User: The target is an integrase from Pseudomonas tremae, possibly just one domain of it: MRTVAPSALDVMIALHACDIATDYAIHMGIRSGASIIMCSPCCHKQIRQQIQSPALLKPMLQYGLHMGQQAEMVTDSLRALLLEACGYETKVFEFISLEHTNKNKMILAVKCAEPVNPDLLIARIQELKTFYGISEQCLETLLRADGFIG

The starting design is a 94-residue minibinder: QGPLVISLSGLDELFSPEIMKSFSPAQRKRVRLLKRQIDLVREIMKTEVDSEEFQDLAVELFQLMKKLDRELEKAGGEDYKKQRVRKNGEIEIV

Computed backbone of the complex, before any changes:
């Protein structure tokens, strides 16, 4: 995660952004050319409402807890892949809030000196969406509307 | 509490004289301490640190920003809430 020149560091932070508000915040960071983007997403309603359980996964996803965990993983993986398609290196990891004992997730994105080919990442995004029956993810919609991705 | 999306380069705008004038001495001290801690973490993140140290610093920075936002809300009340909404609107302009 040290691909950004230290002297030009600009950090975009999103606090209290839940569900698609996270996507608007990430999009703003990308559009602004932020060197670092960080958020702690919660609530994954947009994707959870769209998931069609693949036949192989139905025994696991029949439980609401497991479906919620799956929606969280899928949503945040799509966000990370979209950030990478826009030239960021990403980490998705858990941390413990000092105010609470609950685990929190962070998406940390750092502008990359040698970004990955976006065509491959876009293909992976589509494969994941097709597998789960997902038609729309908010960050993708915003990035396509702006022309940041094709 | 609505979302706050802010660049750290614009952080000083949250410390405007208008917002700070209503703070008690104790509130001003806590806010200044948080600002110094944020500045220190930012300076360390500019140095050559390894990937795991960078992650730890990012978490620390995020937590400090959450604390600062909370202290400013407690001390600044409606003036801070208005500033907070204005900053979000300025950032979202296309």
């Amino acid at each position: 995660m040290r691909t950004v020149a230290p002297s030009a560091l600009d950090v975009m932070i999103a606090l209290h952004a839940c569900d698609i508000a996270t996507d608007y915040a990430i999009h703003m960071g990308i559009r602004s050319g932020a060197s670092i983007i960080m958020c702690s997403p919660c609530c994954h309603k947009q994707i959870r409402q769209q998931i069609q359980s693949p036949a192989l996964l139905k025994p696991m996803l029949q439980y609401g807890l497991h479906m919620g965990q799956q929606a969280e993983m899928v949503t945040d993986s799509l966000r990370a892949l979209l950030l990478e398609a826009c030239g960021y290196e990403t980490k998705v990891f858990e941390f413990i809030s000092l105010e609470h004992t609950n685990k929190n997730k962070m998406i940390l994105a750092v502008k990359c000196a040698e970004p990955v080919n976006p065509d491959l990442l876009i293909a992976r995004i589509q494969e994941l969406k097709t597998f789960y029956g997902i038609s729309e993810q908010c960050l993708e919609t915003l990035l396509r509307a702006d022309g940041f991705i094709g | 509490q609505g979302p706050l999306v802010i660049s750290l380069s614009g952080l000083d705008e949250l410390f405007s004289p208008e917002i700070m004038k209503s703070f008690s001495p104790a509130q001003r001290k806590r806010v200044r301490l948080l600002k110094r801690q944020i500045d220190l973490v930012r300076e360390i993140m500019k140095t050559e640190v390894d990937s795991e140290e960078f992650q730890d610093l990012a978490v620390e920075l995020f937590q400090l920003m959450k604390k600062l936002d909370r202290e400013l809300e407690k001390a600044g009340g409606e003036d801070y809430k208005k500033q907070r909404v204005r900053k979000n609107g300025e950032i979202e302009i296309v």

Where does it sit?

Expert: The binder's first strand pairs with the target strand around I13. Its third helix lies across a hydrophobic face that includes target I13, L15, M38, F93, F95 and L108, with D10, H16 and E99 at the margins. Structures and outcomes alike are computed here, with no binding measurements behind them.

User: Is this binder improved by I6→V?

Expert: It appears not; predicted binding stays about level. Both residues hydrogen-bond to target I13 backbone to backbone, which a shorter side chain can leave intact. The starting design remains the incumbent, the best so far, on which each variant is built.

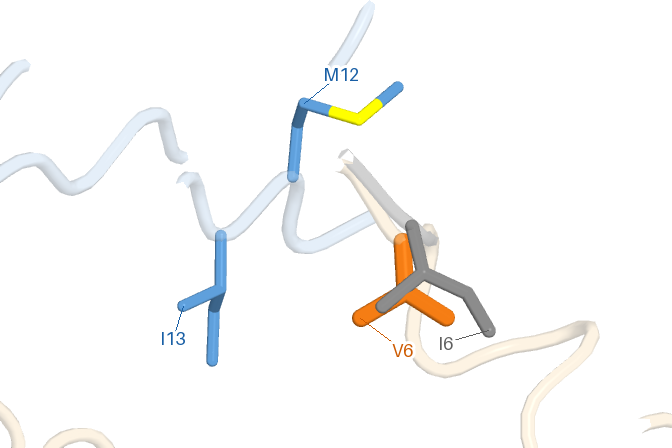
Binder I6→V beside target M12 and I13, with the old side chain gray, the new one orange and target residues blue. In every panel, a dashed line is a polar contact in that particular model; the text goes by what most predictions agree on, which may be fewer bonds.

User: Classify the effect of V94→I on binding: increased, decreased or unchanged?

Expert: Essentially unchanged in the prediction. Neither valine nor the larger isoleucine holds a steady target contact from the binder's tail.

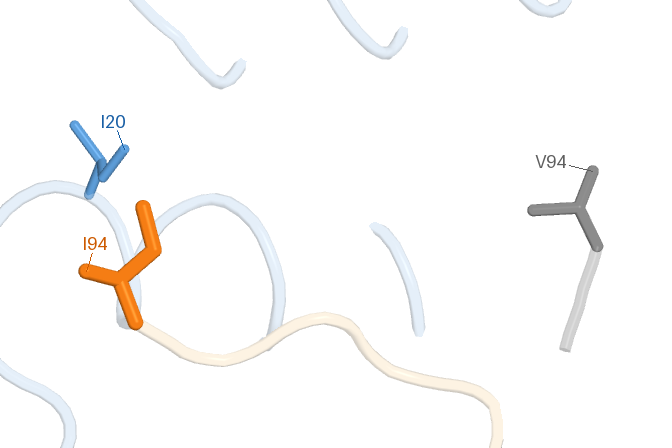
Binder V94→I near target I20, with the old binder laid onto the new pose.

User: Pick the word for the E92→Q variant's binding: stronger or weaker?

Expert: Neither; it is modelled as about equal. The replacement removes a negative charge from the binder's fourth helix, at a position with no lasting target contact before or after.

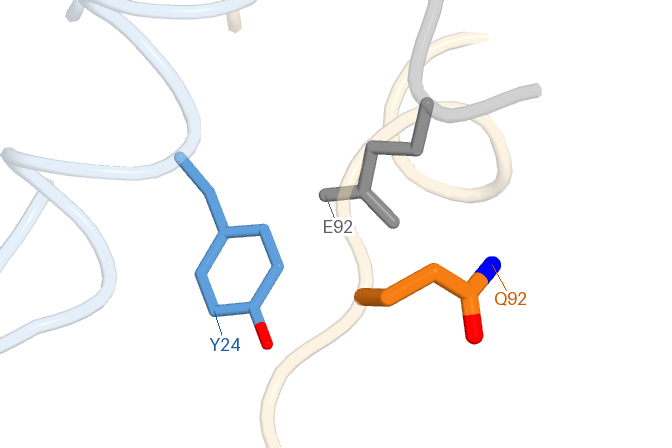
Binder E92→Q near target Y24, with the old binder overlaid on the new pose.

User: Does I6→F improve the binder?

Expert: Apparently not; expected binding is much the same. Phenylalanine keeps the backbone bond to target I13 and reaches target L15. Elsewhere, contacts form with target I20 and A21, while binder Q1 and L4 lose packing against target H16 and L15. These changes may offset each other.

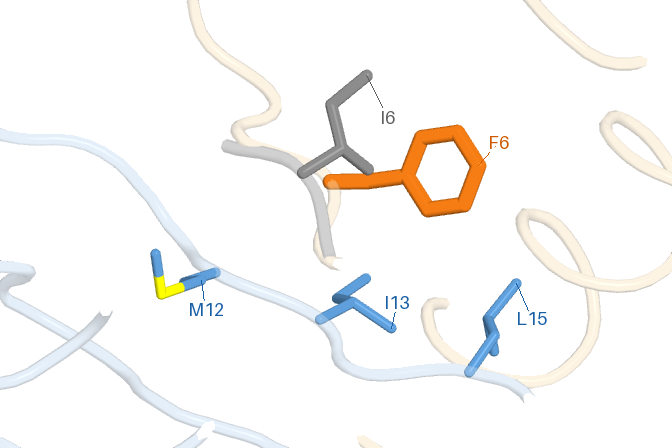
Binder I6→F with target M12, I13 and L15.

User: Is binding increased, decreased or unchanged by F54→A?

Expert: About unchanged, as computed. The ring rests against target I36, L108 and V110, whereas alanine only grazes L108. Binder M45 picks up target I36 and binder R42 meets target V11, which may compensate.

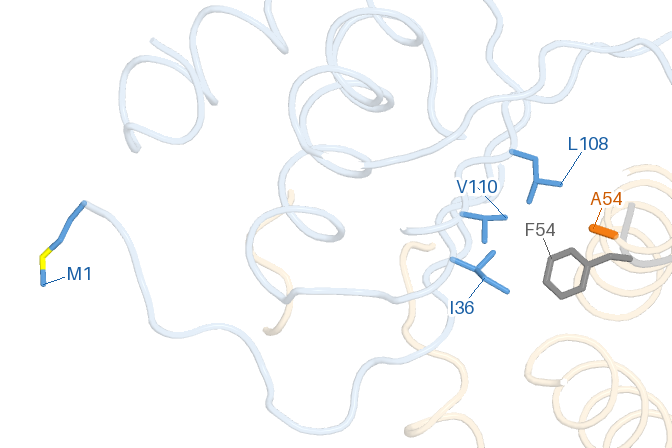
Binder F54→A with target M1, I36, L108 and V110.

User: Stronger or weaker with F62→I?

Expert: Far weaker, by prediction. From the third helix, phenylalanine spans target I13, L15, M38, C39, S40, F95 and M106. Isoleucine loses I13, C39 and S40, and binder M65 also leaves target I13. Hydrophobicity alone seems insufficient: this spot probably needs the ring's breadth.

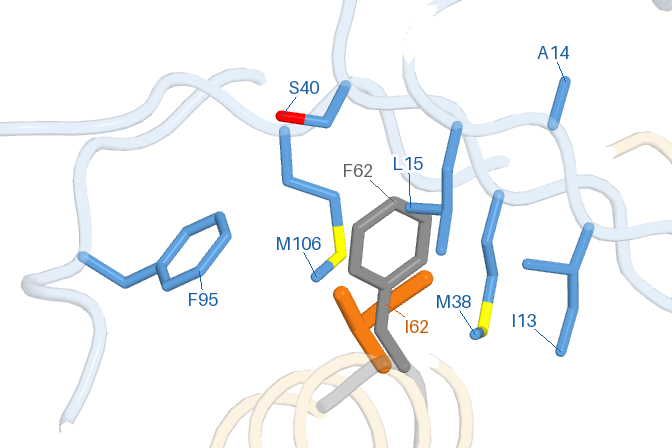
Binder F62→I among target I13, L15, M38, S40, F95 and M106.

User: Is the binder improved by Q63→D?

Expert: It appears not; predicted binding hardly moves. Glutamine, on the third helix, lies against target F95 and L98 and hydrogen-bonds to the backbone of I96. The shorter aspartate gives these up for a bond to the target's L98 backbone, apparently an adequate substitute.

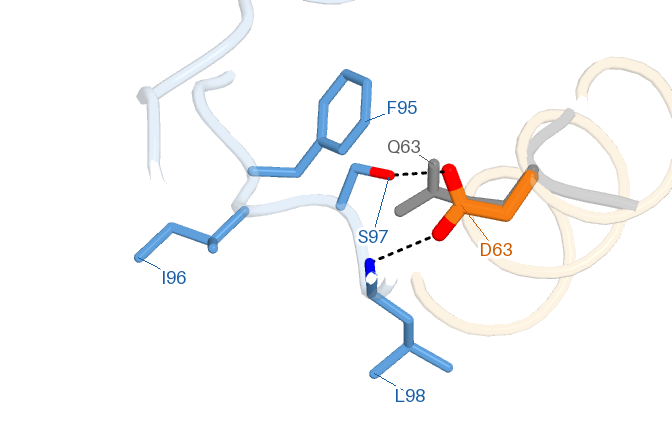
Binder Q63→D with target F95, I96, S97 and L98.

User: How would you classify the effect of K66→V?

Expert: Predicted binding is decreased. Lysine only brushes target L15, S97 and E99, and valine still brushes L15 and E99, so the contacts explain little. Losing a positive charge near E99, or putting a β-branched residue in the third helix, could be the cost.

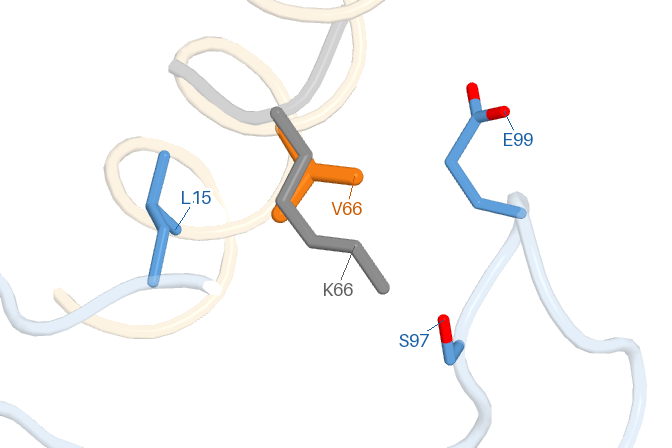
Binder K66→V with target L15, S97 and E99.

User: Which word fits the M65→L variant, stronger or weaker?

Expert: Weaker, in the model. Leucine still meets target I13 from the third helix, but binder L8 loses its contact with I13, and binder A58 with target M38. Flexible methionine may accommodate the surrounding packing better than branched leucine.

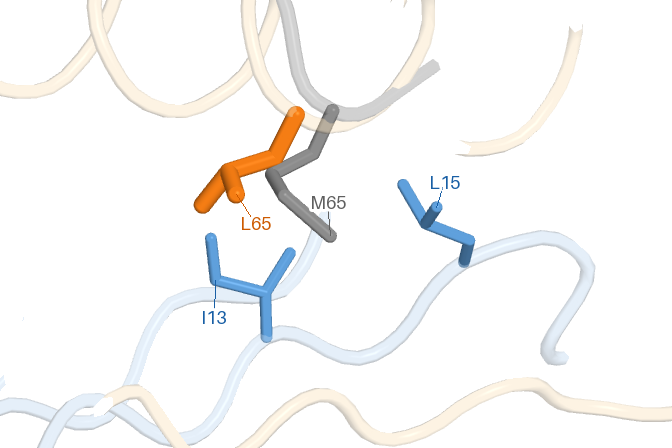
Binder M65→L with target I13 and L15.

User: Is S9→P an improvement?

Expert: It appears not; computed binding worsens. In the loop after the binder's first strand, proline presses against target D10, which serine only skims, but binder L8 loses target I13. Proline's rigid backbone may distort this loop.

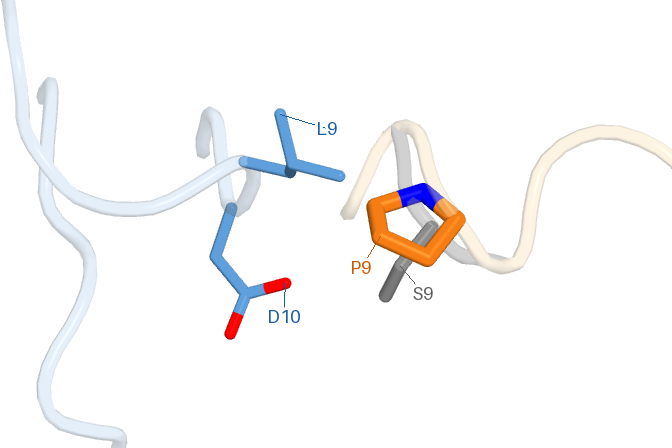
Binder S9→P with target L9 and D10.

User: Classify binding after D69→G: increased, decreased or unchanged?

Expert: Sharply decreased, by prediction. Aspartate lies against target L15 and hydrogen-bonds to H16; glycine does neither. Binder Q1, V5 and L8 also lose contacts. Beyond removing the side chain, glycine may loosen the third helix.

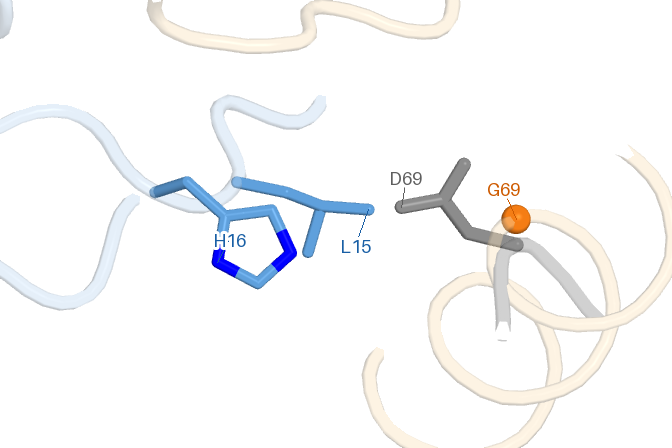
Binder D69→G with target L15 and H16.

User: Is the I93→D variant stronger or weaker?

Expert: Stronger, as predicted binding goes, so it becomes the incumbent and D93 is carried forward. Neither residue makes a steady target contact from the fourth helix, so the contacts leave this gain unexplained.

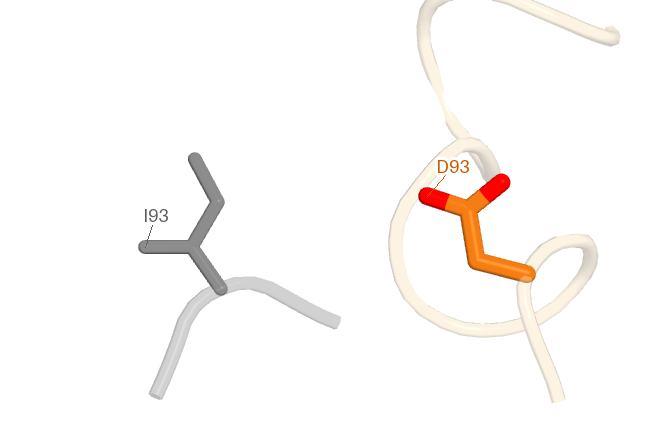
Binder I93→D, with the old binder laid onto the new pose and no target residue close enough to draw.

User: Is this incumbent improved by I6→V?

Expert: It appears not; modelled binding is again about level. The backbone bond to target I13 persists, suggesting that strand pairing matters more here than side-chain size.

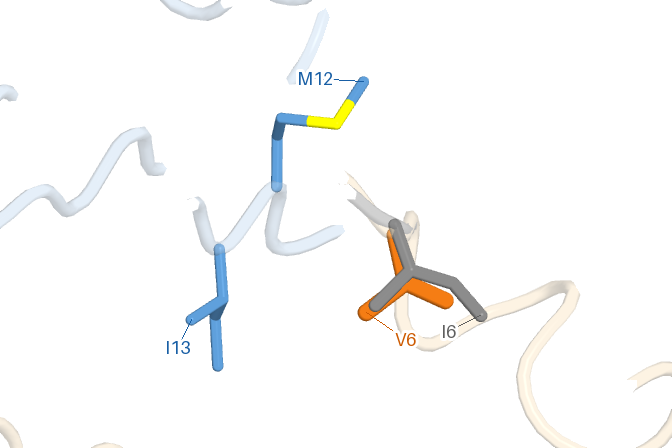
Binder I6→V with target M12 and I13.

User: Does R42→A leave binding increased, decreased or unchanged?

Expert: Increased, in the prediction, and this variant is the new incumbent. Arginine, in the second helix, only grazes target L9, and alanine has no steady contact. Binder M65 gains target L15, so removing the long charged side chain may indirectly help the interface settle.

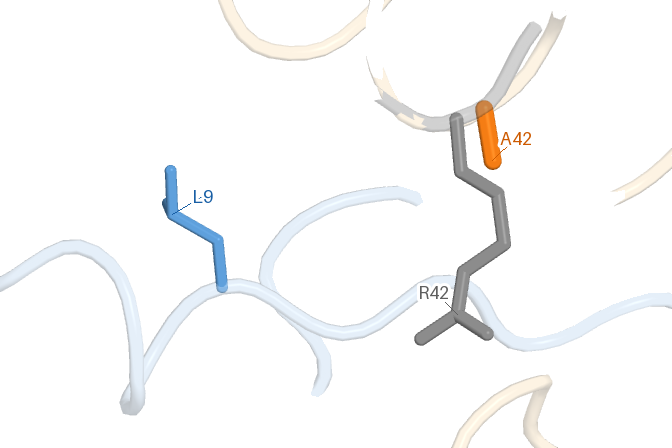
Binder R42→A near target L9.

User: Pick the word for Q55→H: stronger or weaker?

Expert: Much weaker, as computed. Glutamine rests against target F93 from the third helix; histidine meets K91 and L108 instead. Farther off, binder S9 loses its hydrogen bonds to target D10, and binder V5 leaves target A14. The stiffer ring may shift how the binder sits.

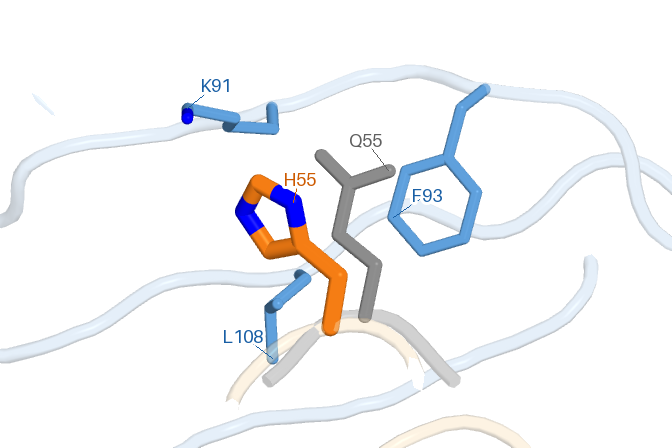
Binder Q55→H with target K91, F93 and L108.

User: Does D69→V improve the binder?

Expert: It appears not; predicted binding worsens greatly. Both residues touch target L15, but binder M65 loses that contact, and binder V5 and V94 lose target A14 and A21. This incumbent shows no steady bond from D69 to target H16, so that bond cannot explain both replacements here. Glycine and valine may each disturb the helix, or the charge may matter.

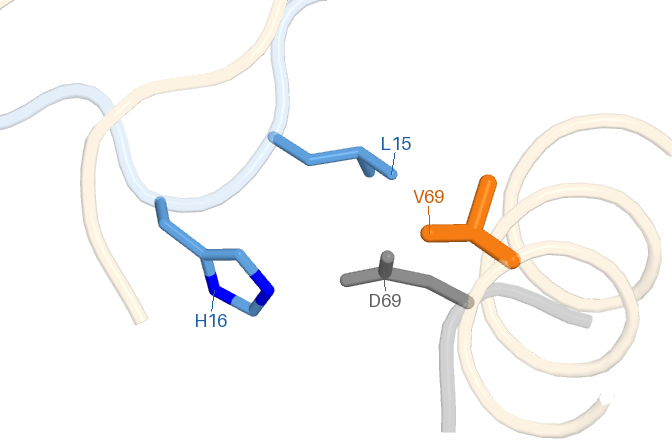
Binder D69→V with target L15 and H16.

User: And how would you classify V94→S?

Expert: Expected binding is about unchanged. In this incumbent, valine lies against target A21 and Y24. Serine lets go of both, which suggests these tail contacts contribute little.

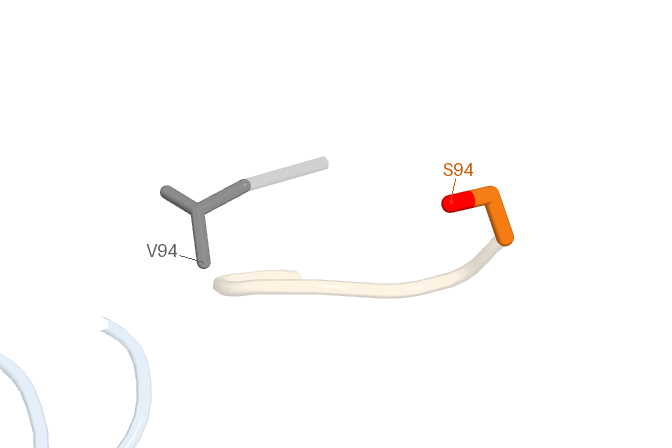
Binder V94→S, with the old binder overlaid on the new pose and no target residue near enough to draw.

User: Which design comes out best overall?

Expert: The R42→A/I93→D variant, which is predicted to bind better than the start and has a confidently modelled interface: QGPLVISLSGLDELFSPEIMKSFSPAQRKRVRLLKRQIDLVAEIMKTEVDSEEFQDLAVELFQLMKKLDRELEKAGGEDYKKQRVRKNGEIEDV

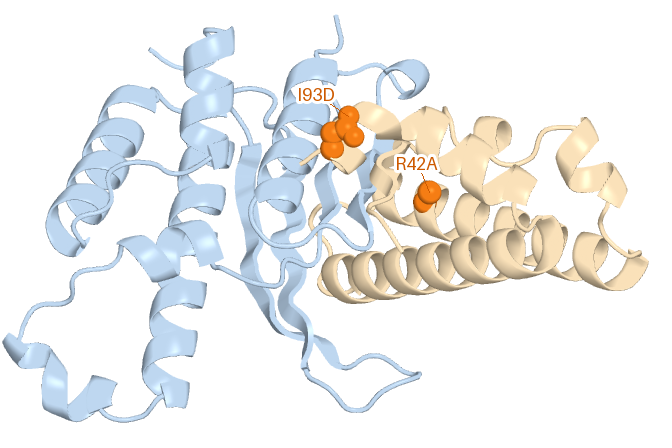
The final complex, with the target pale blue, the binder pale orange and the R42→A/I93→D side chains as orange spheres.

User: What does this target want from a binder?

Expert: The predictions favor backbone pairing from binder L4, I6 and L8 to target L15, I13 and V11, together with a helix covering the hydrophobic face. On that helix they favor a broad aromatic ring at 62, glutamine at 55 against target F93, flexible methionine at 65, lysine at 66 and aspartate at 69 beside target L15. Away from the main contacts, they prefer a small alanine at binder 42 and an acidic aspartate at 93, for uncertain reasons.

Binder positions 6, 54, 63, 92 and 94 tolerate the replacements tried, without benefit. The predictions disfavor proline at 9, histidine at 55, leucine at 65, glycine at 69, and β-branched residues at 62, 66 or 69 in the helix that carries the interface.